# Substitutions in an antibody against an ABM domain-containing protein

The target is an ABM domain-containing protein from Enterobacterales: MHSLINVIAYITAKPGHETIVERALKVAEQAVQAEAGCQSYVLTQDIQQPRRYVMLECWSSQDALDTHMQQPPFKTLLAEIDGLAELEVVVTKTLAE

The starting antibody Fv, with each chain numbered sequentially: VH: QVQLQESGPGLVKPSETLSLTCTVSGFSILTRLMHWVRQAPGKGLEWLGVIFGEFFDDYNTPFTSRLTISVDTSKNQFSLKLSSVTAADTAVYYCARLGRRDKSHWGQGTLVTVSS VL: EIVLTQSPDFQSVTPKEKVTITCRASQSVGDNLHWYQQKPDQSPKLLIKHASTLDSGIPSRFSGSGSGTDFTLTINSLEAEDAATYYCQQFRNGIITFGQGTKLEIK

Here is the predicted structure of the unmutated complex.
């Protein structure tokens, strides 16, 4: 199987909640590294919009991504940022050359 | 304005399925954790489960075999189905957005009586 | 699973008294412990979030304290309208637990 699953997760903190949201995202970044099928999981910040964070993810399969969404790191992240940030998730496959 | 409102039959026969719907306005249910909680007459609050959009749902342990929570994204609604009910399932059922760092919003609650 | 145990289950109280309600968690919840008030035939109302922060519009006679496993809700000068049932609640991984409740009645 050569088609990896990419995820672009946009997390925009509400004004005044940036530190809490960033901390929760960093905890998730560390915890997710050990999950089966995690190829990469990297927290980044929009240079022009500092309250917007972007988690750049790559998963070995859709099943790995589906499993991740049921694991404690993701559930903990959502519980920590619920009401403090807006979440938008885009799931892509890598296009062949 | 944020509003949550439960709807469904107030009377359900034993062994049948209890079905309730929460209609939400003022925000998108896809962006928040949404909960069901019940309260038997004269008893405390009992958390039933949670749903986050189409990403995940999770349930209090005693209910994992009987309870399903689902969303209808086009109507901004989420629903509860509890199968094989008994008199012990008689309760006021609430839908809620439970704040941890922000405000909580509850529906008014709907009484469901399980009786022959 | 985290179990929240409140004390007392019931208390008969006199207006203007100081009232203290406790909540103990079976394992640490940090400061992720919240307090609700429920009056008869009403939905629960959030009083205190994160152990000690009053929700907006809540009278200052209410206060909360604690962290880890032991938490306290205090009503410094009870008013008749404070007769209600009080619940502690915790979050963990999207999972919620309520304490069994403490009912306050006016003598």
């Amino acid at each position: 199987m050569h088609s990896l699953i990419n995820v672009i997760a946009y997390i925009t903190a509400k004004p005044g909640h940036e530190t809490i949201v960033e901390r929760a995202l960093k905890v998730a970044e560390q915890a997710v590294q050990a999950e089966a099928g995690c190829q990469s999981y990297v927290l980044t910040q929009d240079i022009q919009q500092p309250r917007r964070y972007v988690m750049l993810e790559c998963w070995s399969s859709q099943d790995a991504l589906d499993t991740h969404m049921q694991q404690p790191p993701f559930k903990t992240l959502l519980a920590e940022i619920d009401g403090l940030a807006e979440l938008e998730v885009v799931v892509t496959k890598t296009l062949a050359e | 304005q944020v509003q949550l409102q439960e709807s469904g039959p107030g009377l359900v026969k034993p062994s049948e399925t209890l079905s309730l719907t929460c209609t939400v306005s003022g925000f998108s249910i896809l962006t928040r954790l949404m909960h069901w909680v019940r309260q038997a007459p004269g008893k405390g609050l009992e958390w039933l489960g949670v749903i986050f959009g189409e990403f995940f749902d999770d349930y209090n342990t005693p209910f994992t075999s009987r309870l399903t929570i689902s969303v209808d994204t086009s109507k901004n609604q989420f629903s509860l189905k509890l199968s094989s009910v008994t008199a012990a399932d008689t309760a006021v059922y609430y839908c809620a957005r439970l704040g941890r760092r922000d405000k909580s919003h509850w529906g008014q609650g709907t009484l469901v009586t399980v009786s022959s | 699973e985290i179990v929240l145990t409140q004390s007392p289950d019931f208390q008969s109280v006199t207006p203007k008294e100081k009232v203290t309600i406790t909540c103990r968690a079976s394992q640490s919840v940090g400061d992720n412990l919240h307090w609700y008030q429920q009056k008869p035939d009403q939905s629960p109302k959030l009083l205190i979030k994160h152990a000690s922060t009053l929700d907006s519009g809540i009278p200052s006679r209410f206060s909360g304290s604690g962290s880890g496993t032991d938490f306290t809700l205090t009503i410094n000068s009870l008013e008749a309208e404070d007769a209600a049932t009080y619940y502690c609640q915790q979050f963990r991984n999207g999972i919620i637990t309520f304490g069994q409740g403490t009912k306050l009645e006016i003598k």

All structures and effects on binding here are a prediction model's presumably reasonable guesses, and none has been measured.

## Trial 1

Problem: What does heavy-chain F55->I, in CDR-H2, do to the starting design?

Solution: Predicted binding is improved, and this variant becomes the reference, the best design so far, on which trials are built and against which they are judged. The phenylalanine rests against target M69 and V89, whereas isoleucine meets F74 and V89. Both side chains are nonpolar, so the smaller, branched one probably fits this hydrophobic patch better.

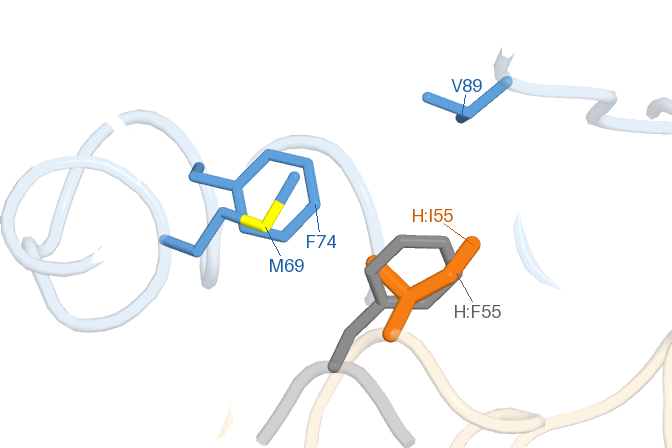
Heavy-chain F55->I with target M69, F74 and V89, showing the old side chain in gray, the new one in orange and the target's residues in blue. Here and below, any dashes link polar atoms that lie close in one sampled model; the text goes by what most predictions agree on, which may be fewer bonds.

## Trial 2

Problem: How does heavy-chain R100->Q / light-chain G94->Q fare?

Solution: The pair is strongly disfavored by the calculation and is dropped. In CDR-H3, R100 forms a salt bridge with target E80, lies against A79 and hydrogen-bonds to its backbone. The shorter, neutral glutamine only grazes those residues. In CDR-L3, G94 brushes target K75 and A79, and its replacement brushes only K75. Because the substitutions come together, neither can be singled out as the cause.

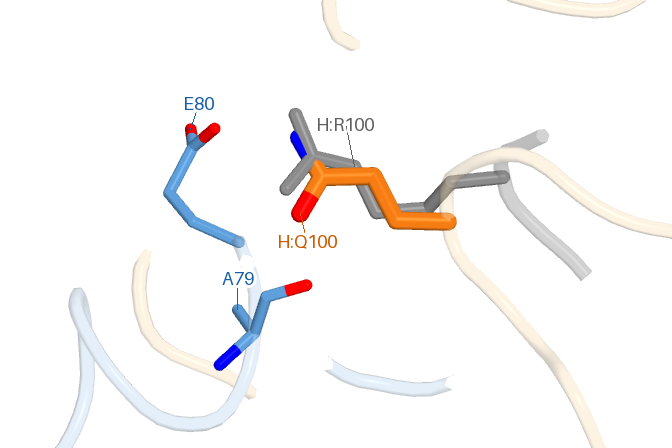
Heavy-chain R100->Q beside target A79 and E80.

## Trial 3

Problem: What follows from heavy-chain R32->K in CDR-H1?

Solution: Predicted affinity is lower, so the reference stands. Arginine contacts target D82 and G83 and makes a salt bridge with D82. Lysine gives up these contacts and sits near target K14, which is also positive. Repulsion between the two may contribute, and a new salt bridge from heavy-chain R97 to D82 does not appear to compensate.

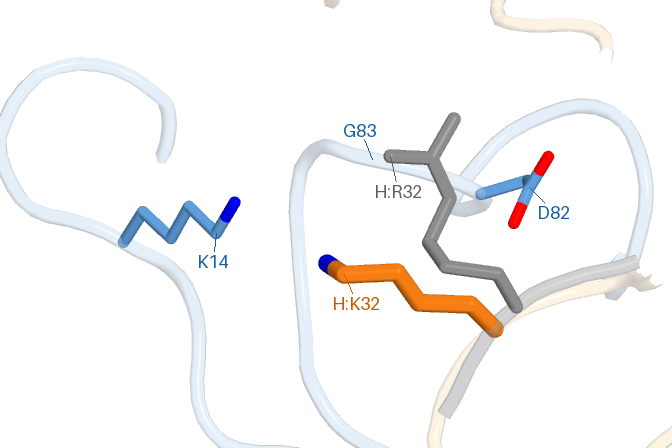
Heavy-chain R32->K with target K14, D82 and G83.

## Trial 4

Problem: What is the effect of heavy-chain D58->L / light-chain G94->M?

Solution: Predicted binding is greatly reduced, and neither substitution is kept. In the reference, D58 of CDR-H2 forms a salt bridge with target K75, while G94 lightly touches K75 and A79. The variant cannot be placed reliably on the target, so its contacts are unknown. Leucine cannot pair with a positive charge, and methionine adds bulk where there was no side chain; either could be responsible.

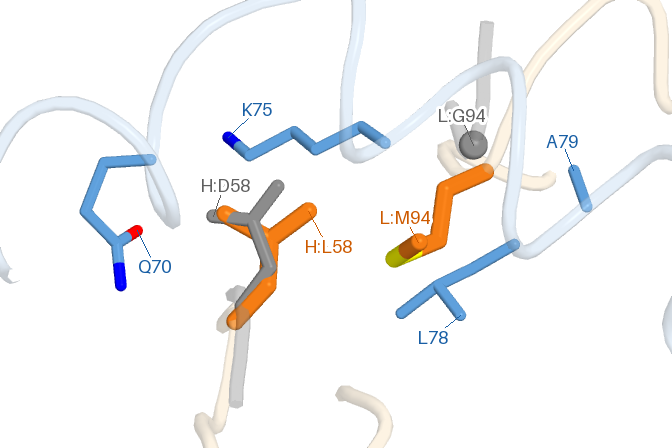
Heavy-chain D58->L / light-chain G94->M with target Q70, K75, L78 and A79.

## Trial 5

Problem: How does heavy-chain R100->F compare with the reference?

Solution: Predicted binding is essentially unchanged, and the reference keeps arginine. Phenylalanine finds no lasting contact, losing both the salt bridge with target E80 and the hydrogen bond to the A79 backbone. The contacts do not explain why this costs so little. The result does suggest that losing those bonds is not enough to account for trial 2.

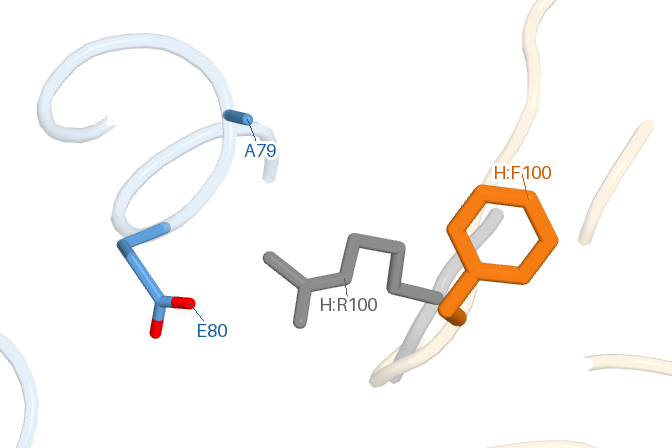
Heavy-chain R100->F near target A79 and E80.

## Trial 6

Problem: What happens with heavy-chain L33->Y in CDR-H1?

Solution: It is expected to hurt binding badly and is discarded. L33 nestles against target D82 and also bonds to it through a backbone hydrogen bond. With tyrosine, the calculation settles on no dependable arrangement of the complex. A plausible inference is that the large, rigid ring does not fit the space that leucine occupies.

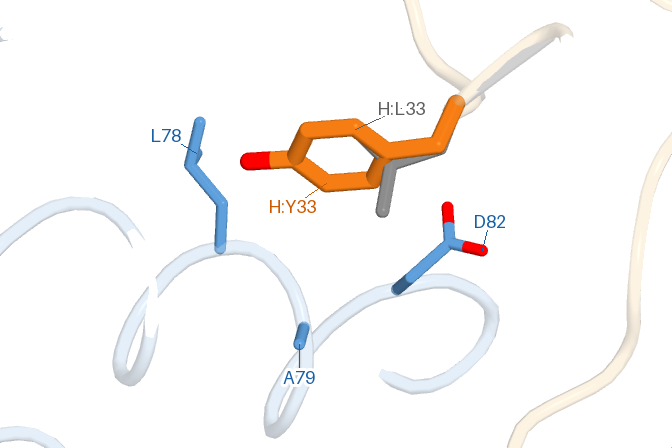
Heavy-chain L33->Y, laid onto the earlier design's pose, with target L78, A79 and D82.

## Trial 7

Problem: What comes of heavy-chain R32->I/F56->Y?

Solution: The calculation disfavors the pair, leaving the reference as it is. Isoleucine loses the salt bridge with target D82 and only skims D82 and G83. In CDR-H2, tyrosine keeps the phenylalanine's contacts with target F74, K75 and L78. Elsewhere on the heavy chain, T31 gains contact with target E86 and I55 with target L87, while R100 loses its hydrogen bond to the A79 backbone. The cost could come from the change at position 32, the added hydroxyl at 56, or both.

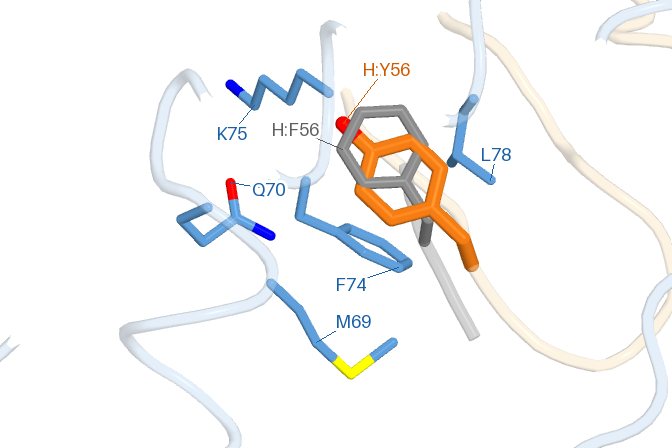
Heavy-chain F56->Y among target M69, Q70, F74, K75 and L78.

## Trial 8

Problem: How does the design respond to heavy-chain D58->Y?

Solution: Predicted affinity is far lower, so aspartate stays. Tyrosine cannot reproduce the salt bridge with target K75, and no trustworthy binding geometry emerges. Together with trial 4, this suggests that a small, negatively charged side chain matters here, although charge and size are not tested separately.

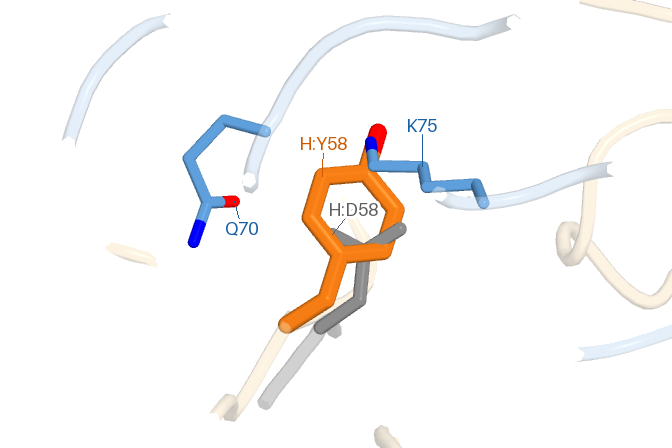
Heavy-chain D58->Y beside target Q70 and K75.

## Trial 9

Problem: What does heavy-chain R32->T do?

Solution: Predicted affinity stays about level, and the substitution is not adopted. Threonine lacks the salt bridge with target D82 and makes only faint contact with D82 and G83. Heavy-chain R100 also loses its bond to the target's A79 backbone. However, heavy-chain T31 now meets target K14 and A85 and forms a backbone-to-backbone hydrogen bond with G83. These gains may offset the losses, so the R32 salt bridge appears dispensable.

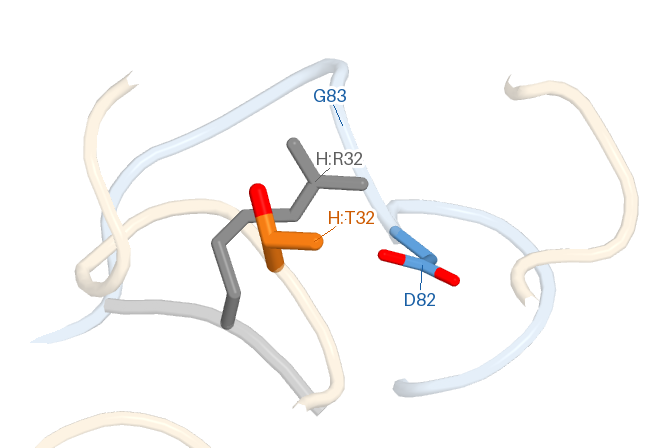
Heavy-chain R32->T next to target D82 and G83.

## Trial 10

Problem: What is the effect of heavy-chain T31->N in CDR-H1?

Solution: It is favored by the calculation and enters the reference. Threonine only brushes target D82, but asparagine lies against E86 and hydrogen-bonds to the backbone of L87. Its amide reaches farther than the threonine hydroxyl, which probably lets it engage the backbone of this target strand.

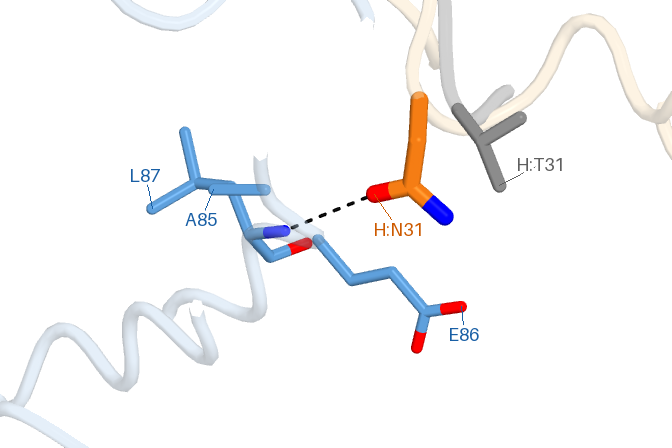
Heavy-chain T31->N with target A85, E86 and L87.

## Trial 11

Problem: How does heavy-chain L33->Y fare with N31 now in place?

Solution: Predicted binding is sharply reduced, and leucine is retained. In this reference, L33 touches target L78 and D82 and keeps its backbone hydrogen bond to D82. Tyrosine again leaves the antibody's placement uncertain. The same result in two backgrounds strengthens the inference that this site has little room.

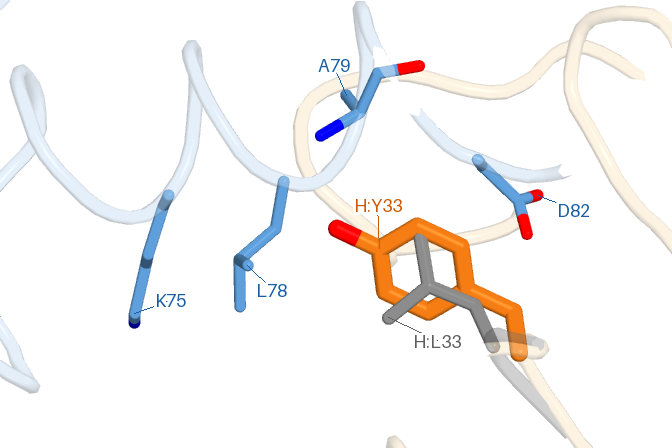
Heavy-chain L33->Y with target K75, L78, A79 and D82.

## Trial 12

Problem: What follows from heavy-chain F56->Q?

Solution: The substitution is expected to hurt and is set aside. The phenylalanine ring lies across F74, K75 and L78 on a target helix. Glutamine still reaches F74 and L78 and adds a hydrogen bond to the M69 backbone, but loses K75. A broad nonpolar face seems to be worth more here than the extra polar bond.

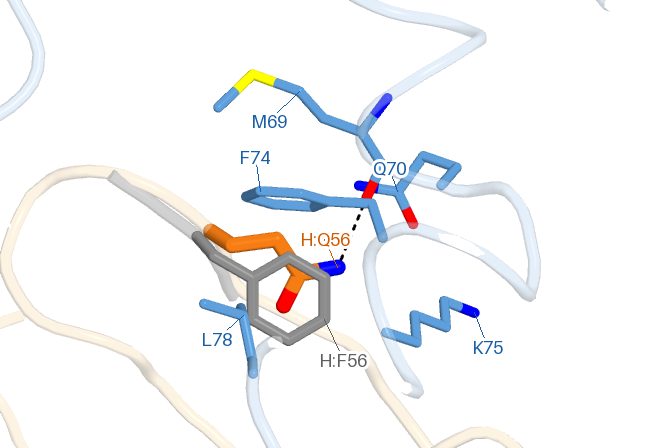
Heavy-chain F56->Q among target M69, Q70, F74, K75 and L78.

## Trial 13

Problem: What happens with heavy-chain F52->Y / light-chain R92->L?

Solution: Predicted affinity is higher, and both substitutions pass into the reference. In CDR-H2, tyrosine sits against target L78 and L87 just as phenylalanine does. Position 92 in CDR-L3 has no persistent target contact as either arginine or leucine. Meanwhile, heavy-chain I55 loses a contact with target M69 that it makes in the preceding reference. The contacts do not explain the gain, and neither substitution can be credited alone.

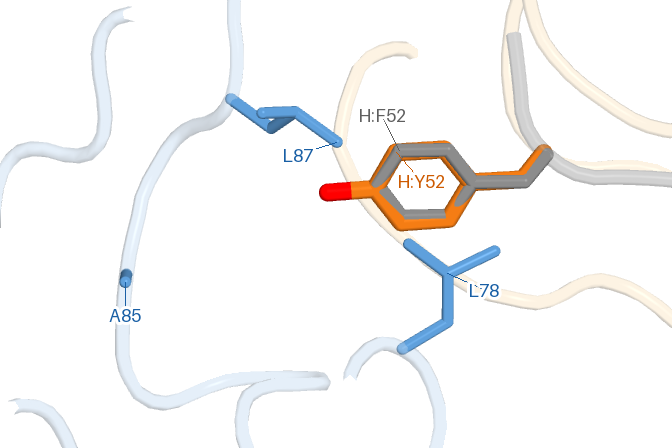
Heavy-chain F52->Y with target L78, A85 and L87.

## Trial 14

Problem: What comes of heavy-chain R101->Y/D102->E in CDR-H3?

Solution: The pair is expected to help and is carried forward. R101 forms a salt bridge with target E80 and touches L84, whereas tyrosine hydrogen-bonds to E80 and rests against both. The longer glutamate at 102 turns a glancing contact with target G83 into a firmer one. Heavy-chain N31 also gains a backbone-to-backbone hydrogen bond with G83. Closer packing may outweigh the lost charge pair, though each substitution's share is unknown.

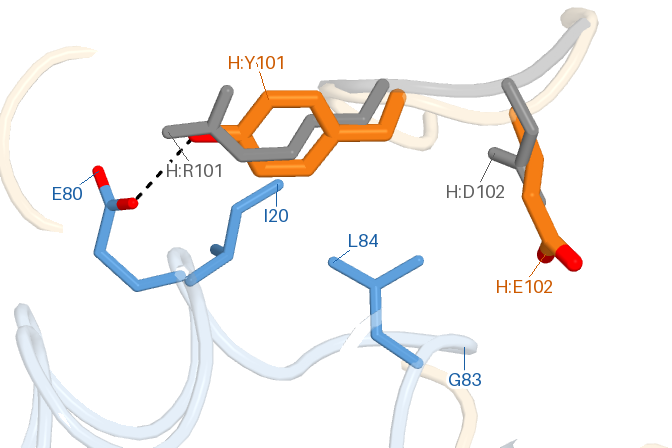
Heavy-chain R101->Y/D102->E with target I20, E80, G83 and L84.

## Trial 15

Problem: How does light-chain N93->Q, in CDR-L3, compare with the reference?

Solution: Predicted binding is about the same, so asparagine remains. N93 hydrogen-bonds to target T76, while the longer glutamine leans against P72 instead. One modest contact seems to replace another of similar value.

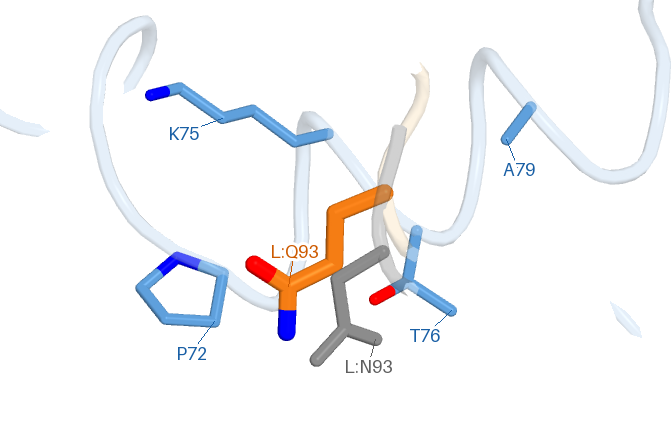
Light-chain N93->Q near target P72, K75, T76 and A79.

## Trial 16

Problem: What does heavy-chain Y52->L do?

Solution: Predicted binding is reduced, and the reference keeps tyrosine. The ring spans target L78 and L87, but leucine reaches only L78. On the heavy chain, N31 also loses its backbone bond with target G83, and R97 its salt bridge with D82, while R32 gains contact with G83 and R100 with A79. An aromatic ring probably has the reach to link the target's helix and strand, which leucine lacks.

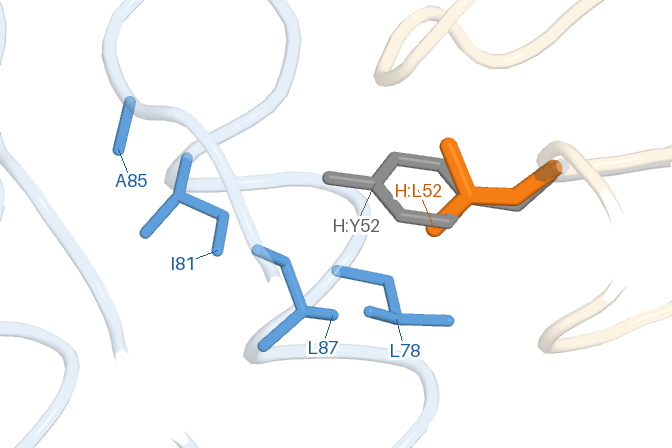
Heavy-chain Y52->L with target L78, I81, A85 and L87.

## The final design

The best design overall comes from trial 14. It carries heavy-chain T31->N/F52->Y/F55->I/R101->Y/D102->E and light-chain R92->L. Its predicted binding is greatly improved over the start, and its interface is modelled with confidence.

Final sequence: VH: QVQLQESGPGLVKPSETLSLTCTVSGFSILNRLMHWVRQAPGKGLEWLGVIYGEIFDDYNTPFTSRLTISVDTSKNQFSLKLSSVTAADTAVYYCARLGRYEKSHWGQGTLVTVSS VL: EIVLTQSPDFQSVTPKEKVTITCRASQSVGDNLHWYQQKPDQSPKLLIKHASTLDSGIPSRFSGSGSGTDFTLTINSLEAEDAATYYCQQFLNGIITFGQGTKLEIK

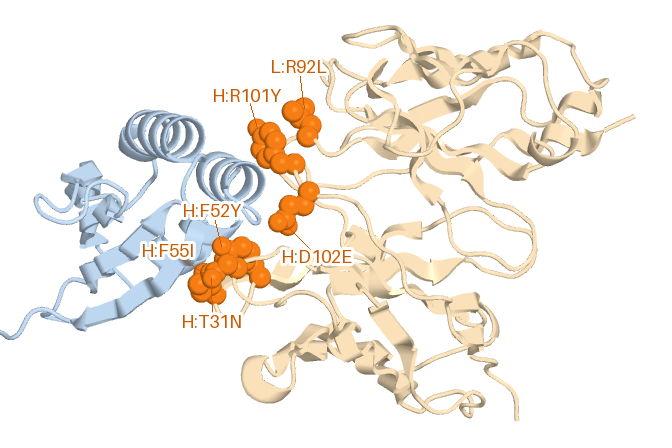
The whole final complex, with the target in pale blue, the antibody in pale orange and the side chains that differ from the start as orange spheres.

## What does this target want from a binder?

The predictions favor an interface carried mainly by the heavy chain, with CDR-H2 covering the target's nonpolar F74, L78, L87 and V89. They prefer an aromatic ring to leucine at heavy-chain position 52, isoleucine to phenylalanine at 55, and phenylalanine to glutamine at 56.

Around that patch, they favor heavy-chain aspartate at 58 to pair with target K75, leucine at 33 against target D82, and asparagine at 31 to bond with the target's backbone. In CDR-H3, Y101 and E102 are favored as a pair against target E80, G83 and L84, and R97 forms a modelled salt bridge with D82.

Not every polar contact appears essential. Phenylalanine at heavy-chain 100, threonine at heavy-chain 32 and glutamine at light-chain 93 each leave predicted binding about unchanged. In the final design, R32 itself sits near target K14 without its original salt bridge.

The clearest things to avoid, according to the predictions, are tyrosine at heavy-chain 33 or 58 and, less severely, lysine at 32. Both variants that enlarge light-chain G94 are also strongly disfavored, so keeping glycine is prudent, although that position is never changed alone.